# A helical minibinder on a TonB C-terminal domain

The surface covered by this binder consisted of several β-strands and their neighboring loops, with nonpolar side chains lying among acidic and basic ones. It belonged to a TonB C-terminal domain-containing protein from Denitratisoma sp. DHT3, and the binder met it with three helices in a chain of 67 residues. All complexes described here were modeled, and the binding outcomes are predictions drawn from them, not measurements.

Target sequence: MAPLVPAPSEPMAIHHAPQPPVAATSVARQADAASAPIVTAARFDADYLRNPTPAYPPASRRFNEEGSVLLRVLVSAGGSPLRVEVRQGSGYRRLDEAAREAVARWRFVPARLGAEPVEAWVEVPVEFSLAS

Starting binder: MSKIERMIHELNKSPRGARLVAEFWRQNQALVRATADGDRSAERATERALMRAHRAMMREYRRIMAQ

Computed backbone of the complex, before any changes:
């Protein structure tokens, strides 16, 4: 076109602008989503951590008390247990306390947001069974 | 191998046990993200899912060990 084409064939109202190329906004949103950090929970089950099994309380063994405890552990970015709370008890206070006391001495692989270790809660199951 | 490591190992030997272990870890991962996002609704949902997964996982483990 020798003359200037001030009005391309493209209907102006339809595109209303290369500016709302939502593409730029969409790309930004996609990039944000694609760059969202990968999350990993704290770990407690690796053999190299050497986490000892909670001791079965002798009275609990004598009275055939069994059950499982779900603990909630606040793990520091360095892998230390900062708080240990009973989230779901076994039904026996002795078992719950034995689990809490043992896990308070455990070590953890810290949680991560991407490559960054972070302080985070992890829930830890402890089973007390006489059949084992 | 620690007792918790052994428990997870035994659960992973069957498809049902493996699904329960995977769900438990998936929910622990979701808890970290919900907390980081400040999403209290997701936190509470994740905590309920963890209680369910814990009970199911321990029930399955006791069933396996009773065989």
């Amino acid at each position: 076109m020798a003359p200037l084409v001030p009005a391309p064939s493209e209907p102006m109202a339809i595109h209303h602008a290369p500016q709302p190329p939502v593409a730029a906004t969409s790309v930004a949103r996609q990039a944000d989503a694609a760059s969202a950090p990968i999350v990993t929970a704290a770990r407690f089950d690796a053999d190299y951590l050497r986490n000892p099994t909670p001791a079965y309380p002798p009275a609990s063994r004598r009275f055939n008390e069994e059950g499982s405890v779900l603990l909630r552990v606040l793990v520091s970015a360095g892998g230390s247990p900062l708080r240990v709370e009973v989230r779901q008890g076994s039904g026996y206070r002795r078992l719950d306390e034995a689990a809490r006391e043992a896990v308070a001495r455990w070590r953890f692989v810290p949680a991560r947001l991407g490559a960054e270790p972070v302080e985070a809660w992890v829930e830890v199951p402890v089973e007390f069974s006489l059949a084992s | 191998m620690s007792k918790i490591e052994r428990m997870i190992h035994e659960l992973n030997k069957s498809p049902r046990g493996a699904r329960l272990v995977a769900e438990f870890w998936r929910q622990n991962q979701a808890l970290v993200r919900a907390t980081a996002d400040g999403d209290r609704s997701a936190e509470r949902a994740t905590e309920r899912a963890l209680m369910r997964a814990h009970r199911a996982m321990m029930r399955e483990y006791r069933r396996i060990m009773a065989q």

Each variant was made from, and compared with, the best design up to that point, called the working design. Residues belong to the binder unless assigned to the target.

## Helix 2 and its neighbors

The first variant was S2G + F24D + Q29E. S2 had grazed target D47 and N51, F24 had rested on target L70, E123 and P125, and Q29 had hydrogen-bonded to the backbone of target V39. Owing to these replacements, the predicted complex weakened greatly. No reliable pose emerged. A carboxylate facing nonpolar residues and target E123 was a plausible cause, though its effect was not isolated.

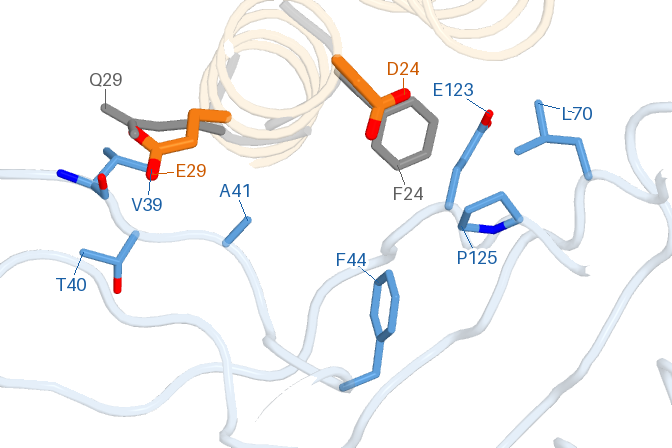
F24D and Q29E laid onto the earlier pose near target V39, L70, E123 and P125, with old side chains gray, new ones orange and target residues blue. Dashes in these pictures mark polar contacts in a single prediction; some don't hold up in repeat predictions, and the text doesn't count them.

F24W alone enlarged the ring that lay against target L70, E123 and P125. When modeled, it appeared to impair binding severely, and the binder could not be placed with confidence. Aromatic character was evidently not enough, perhaps because the site had little room for an indole.

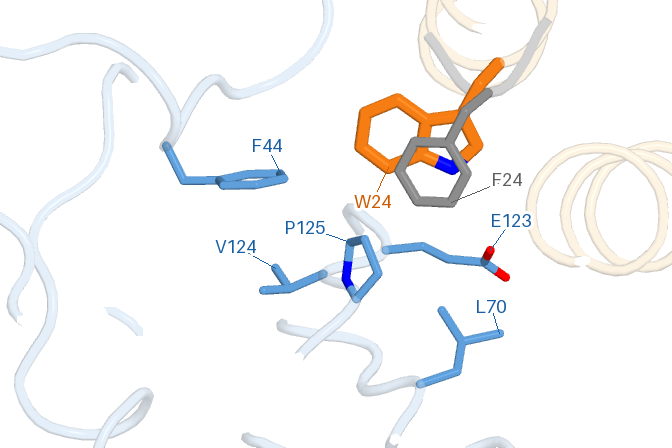
F24W beside target F44, L70, E123 and P125.

A36L lengthened a helix 2 side chain that touched target L113. Its predicted affinity came out ahead, and it became the working design. Leucine kept the same partner and probably covered more of its nonpolar surface, although R33 stopped resting on target V39.

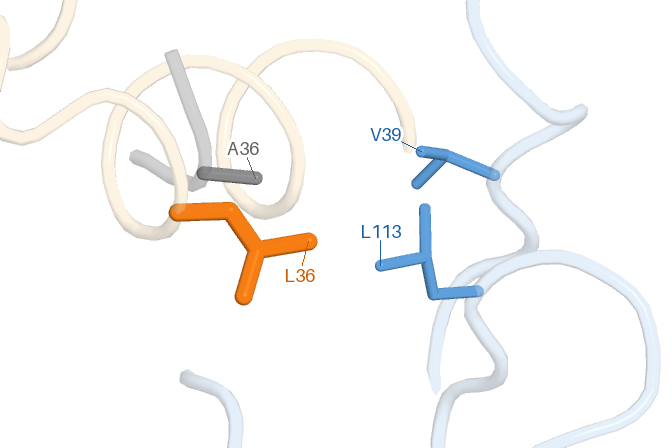
A36L with target V39 and L113.

Next came K3L + I4L + F24L. In helix 1, K3 had touched target T53 and bonded to the backbone of target E127, while I4 had sat against target F44, W106 and P125. F24 had covered target L70, E123 and P125. Computed affinity was sharply lowered, with no dependable pose. Losing the F24 ring may have contributed, but the three effects could not be separated.

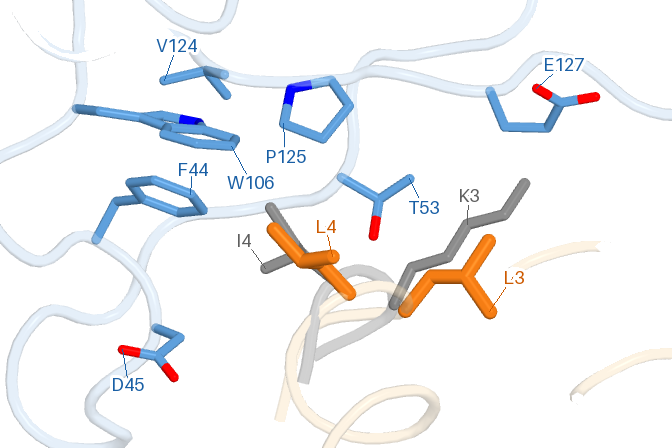
I4L and K3L near target F44, T53, W106, P125 and E127.

L36F + M51K altered the contact with target L113 and a helix 3 methionine lying on target Q88. With both installed, the binder was predicted to be about equivalent, and neither was kept. F36 still met target L113, and K51 lay along target R87 and Q88, suggesting that lysine's long aliphatic stem could stand in for methionine.

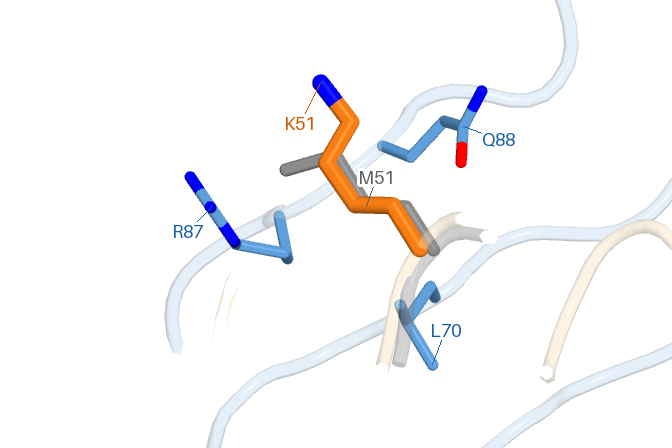
M51K beside target L70, R87 and Q88.

## Helix 1 at the aromatic patch

I4Y + F24A + H54I changed a residue in each helix, all bordering target P125. I4 had also met target F44 and W106, and F24 target L70 and E123. H54 had touched target S68 and L70 and hydrogen-bonded to target Q88. The replacements weakened the modeled complex drastically and left its arrangement uncertain. Reshaping so much packing around one proline may have spoiled the fit.

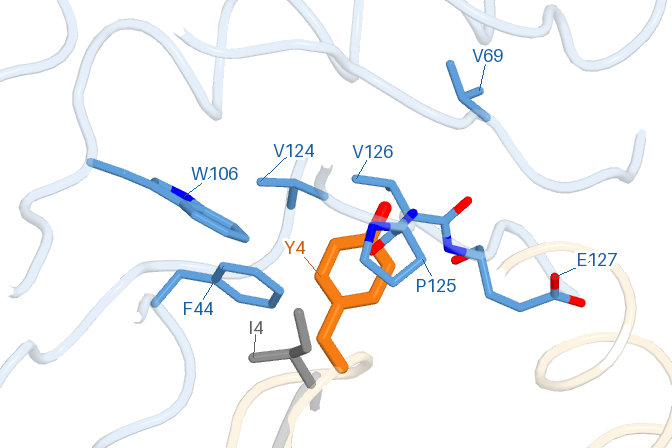
I4Y laid onto the earlier pose near target F44, W106 and P125.

I4R put a charged side chain where isoleucine had met target F44, W106 and P125. In the model it appeared to leave binding essentially unaffected, and it was not adopted. R4 only brushed target T53, but I8 now reached target F44 and H54 bonded to target S68. These adjustments may have offset the lost packing.

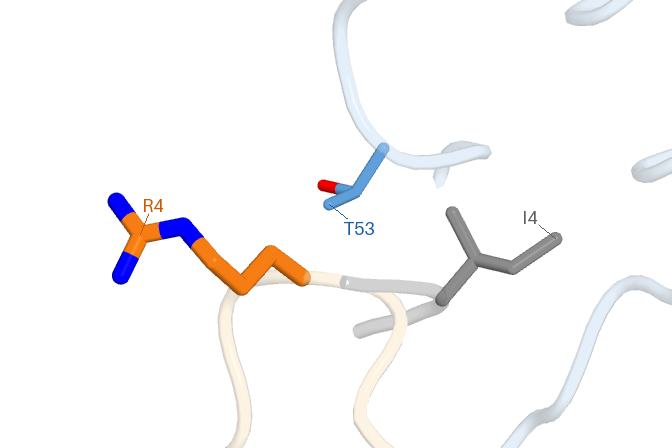
I4R near target T53, with the old binder laid onto the new pose.

## Helix 3 on the strands, helix 1 at the acidic loop

E47I removed a helix 3 glutamate that formed salt bridges with target R72 and R87 while lying close to the like charge of target E123. Its predicted affinity came out behind that of the working design. I47 still leaned on target R87 but could not pair with either charge, a likely cost in this pose. The bond from H54 to target Q88 also disappeared, as did packing of N28 and L31 on target V122 and W121.

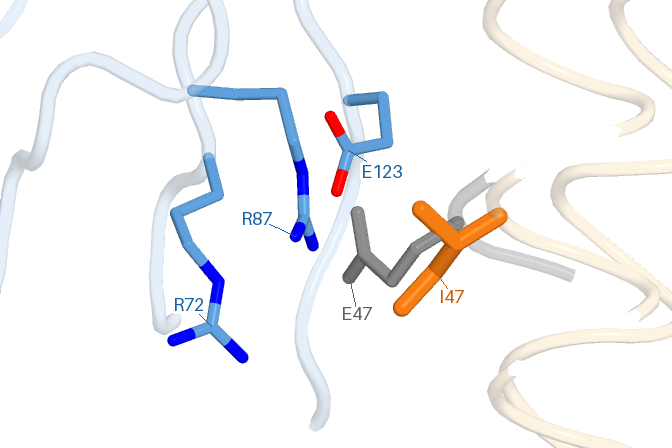
E47I among target R72, R87 and E123.

E47P gave up the same salt bridges, and computed affinity was lowered greatly. P47 touched target R87, while E43 lost its bridge to target R72 and F24 left target L70. Proline lacks the amide hydrogen that a helix uses for bonding, so distortion of helix 3 could explain the heavier penalty.

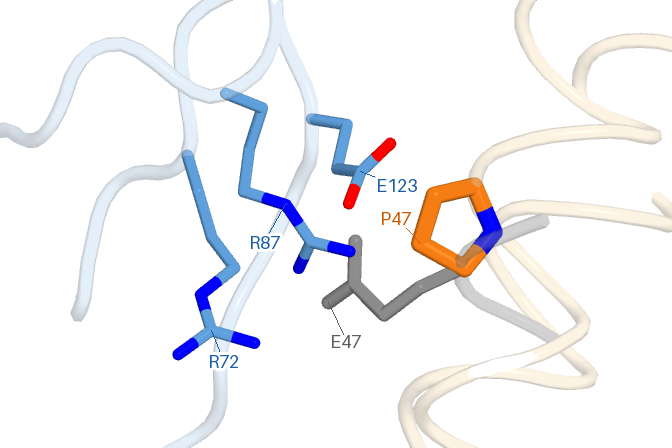
E47P among target R72, R87 and E123.

In K3Q + E5R + H54D, the old K3 had contacted target T53 and E127. E5 had lain against target D45 and D47, bonding to the latter's backbone, and H54 had met target S68, L70, Q88 and P125. With these replacements installed, the binder was predicted to be far inferior. No trustworthy pose was available to explain this, though burying an aspartate near target L70 and P125 would probably be costly.

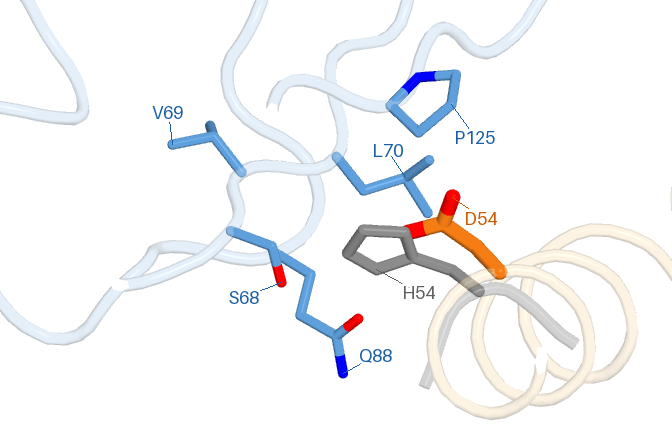
H54D laid onto the earlier pose near target S68, L70, Q88 and P125.

E5Q + H54F replaced the same glutamate beside target D45 and D47 and the same histidine bonded to target Q88. Owing to this pair, the predicted complex strengthened greatly, and both were carried forward. Q5 bonded to the backbone of target D45, and F54 nestled against target S68, V69, L70, Q88 and P125. R55 now hydrogen-bonded to target Q88, and M51 reached target L70. Relief of charge repulsion and fuller nonpolar packing were both plausible, but neither replacement was tried alone.

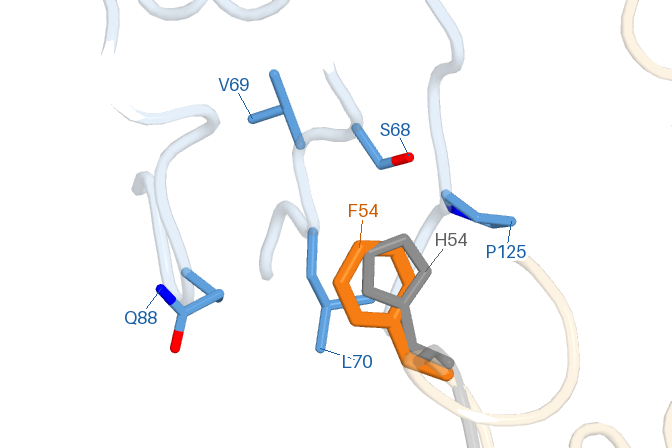
H54F with target S68, V69, L70, Q88 and P125.

M58L put a shorter, branched side chain in place of a methionine spanning target S68 and E127. As modeled, it appeared to impair binding severely. L58 touched only target S68, I4 and M57 came away from target P125, and K3 lost its backbone bond to target T53. The spread of these losses suggested that the binder sat less well in this pose.

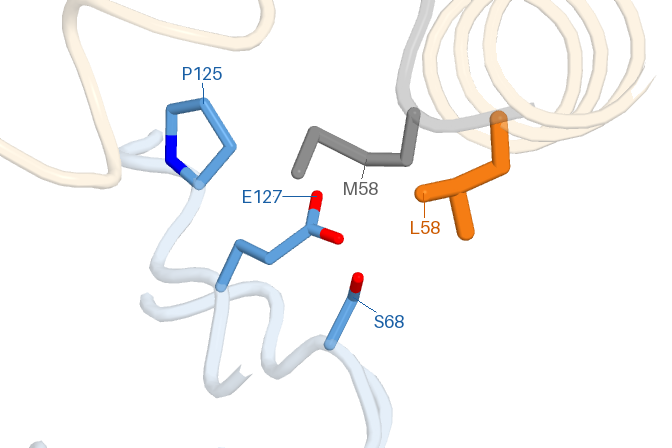
M58L near target S68, P125 and E127.

T46S + E47I + M58L combined replacements along helix 3. T46 had made no lasting contact, E47 had paired with target R72 near target E123, and M58 had spanned target S68 and E127. Set against the working design, this variant came out ahead in predicted affinity and took its place.

The pose shifted. S46 stayed free of the target, I47 lay on target L70 and R87, and L58 met target E127. At the N-terminus, M1 reached target D47, and S2 gained a backbone bond with target N51 and contact with target W106. Since E47I and M58L had each hurt alone, their value probably depended on the new seating. The contacts did not reveal what T46S contributed.

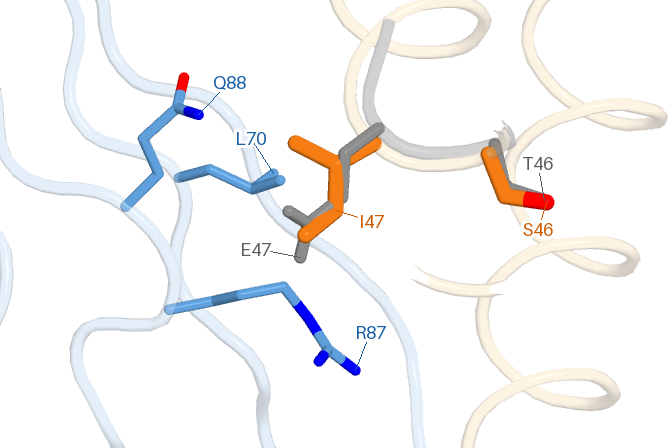
E47I and T46S near target L70, R87 and Q88, with the old binder laid onto the new pose.

## The rim and center of the interface

R6Q + N28H changed a helix 1 arginine that skimmed target T53 and a helix 2 asparagine bonded to the backbone of target E123. Relative to the working design, predicted affinity was lowered. Q6 found no stable partner, while H28 kept the bond and added contact with target V122. Q29, V32 and L50 lost packing on target A41, W121 and E123, respectively, so the larger ring may have displaced its neighbors, though R6Q could also have mattered.

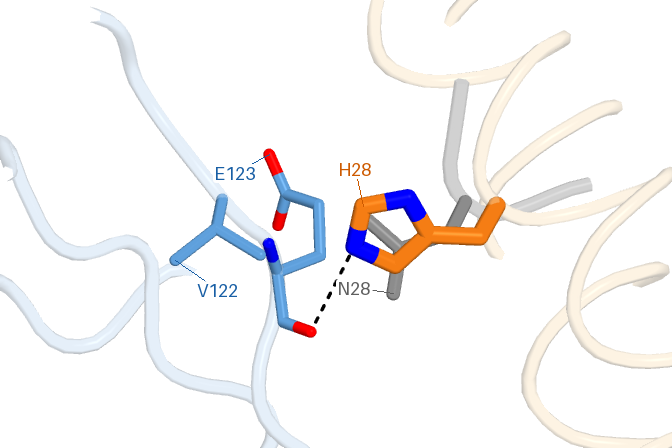
N28H beside target V122 and E123.

Before Q5V + L36K + E43Q, Q5 had touched target D45 and bonded to the backbone of target A46 and L49. L36 by then only grazed target W121, and E43 in helix 3 paired with target R87. With all three installed, the binder was expected to be roughly equivalent, and the working design stood. V5 retained target D45, K36 had no steady partner, and Q43 scarcely reached target R87. The lost polar contacts may have been worth little in competition with water.

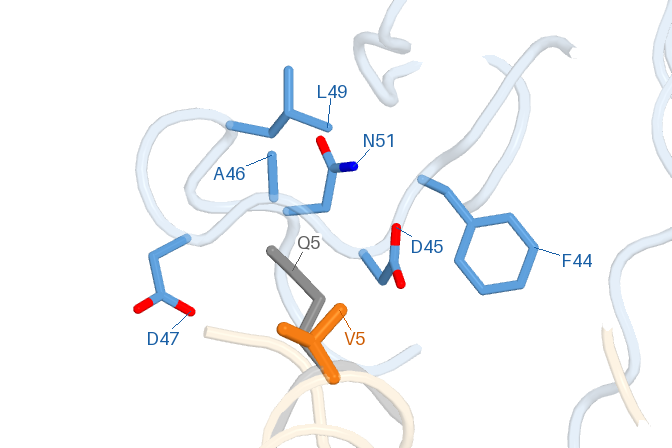
Q5V near target D45, A46, D47 and L49.

F24W + E43Y enlarged the ring now resting on target F44 and P125 and removed the salt bridge to target R87. Owing to the pair, the modeled complex weakened greatly. The binder shifted, with W24 on target L70, E123 and P125 and Y43 bonded to target R72, while M1 left target D47 and S2 lost its backbone bond to target N51. The earlier result for F24W alone made tryptophan's bulk the likelier cause.

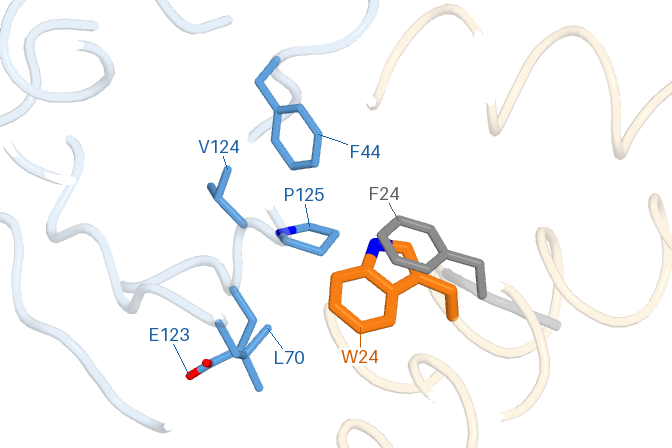
F24W among target F44, L70, E123 and P125.

W25G + E43D + F54E replaced a helix 2 tryptophan that covered target R43, F44 and D45, the glutamate paired with target R87, and a phenylalanine on target P125 and E127. The modeled combination appeared to impair binding profoundly, and no credible pose remained. Stripping away large rings, with a helix-destabilizing glycine and a new charge in their place, offered several possible causes.

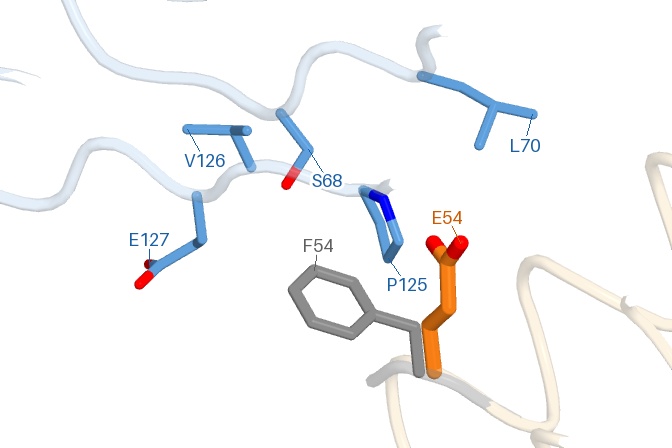
F54E laid onto the earlier pose near target L70, P125 and E127.

L58F enlarged the helix 3 leucine lying against target E127. Its predicted affinity came out about even, so leucine stayed. F58 met the same residue, and its extra bulk apparently found nothing further to cover.

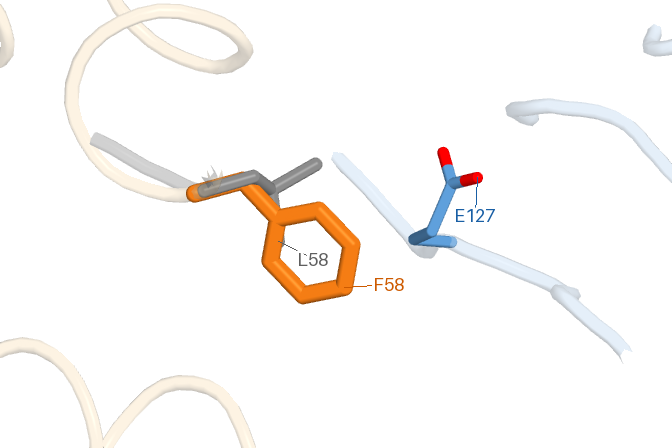
L58F beside target E127.

## The interface as a whole

The best design carried E5Q + A36L + T46S + E47I + H54F + M58L. It was predicted to bind far better than the starting binder, and its interface was modeled with confidence.

Final binder: MSKIQRMIHELNKSPRGARLVAEFWRQNQALVRATLDGDRSAERASIRALMRAFRAMLREYRRIMAQ

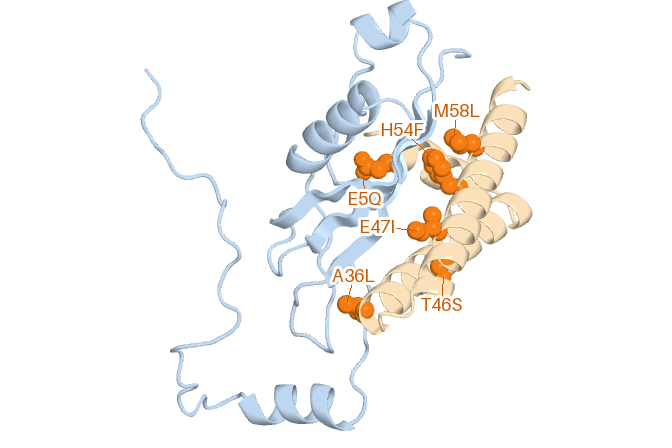
The final complex, with the target pale blue, the binder pale orange and side chains that differ from the start shown as orange spheres.

The predictions favored a nonpolar center around target F44, L70 and P125, supplied by F24, I47, L50, M51 and F54, with W25 lying along target R43 to D45. Phenylalanine was preferred at position 24, where every variant with another residue fared far worse, although only tryptophan was tested alone. Position 54 also did best with phenylalanine, in company with a neutral residue at position 5 facing the target's acidic loop. Around this center, S2, K3 and N28 made hydrogen bonds involving backbone atoms, and K3 and R62 paired with target E127.

The predictions were more permissive at positions 4, 36 and 51, each of which accepted a basic residue in the design where it was tried. Positions 47 and 58 depended on context: glutamate and methionine suited the earlier pose, whereas the shifted pose accommodated isoleucine at 47 and either leucine or phenylalanine at 58. The models disfavored proline at 47, extra bulk at 24, and combinations that removed W25 or placed an acid at 24 or 54.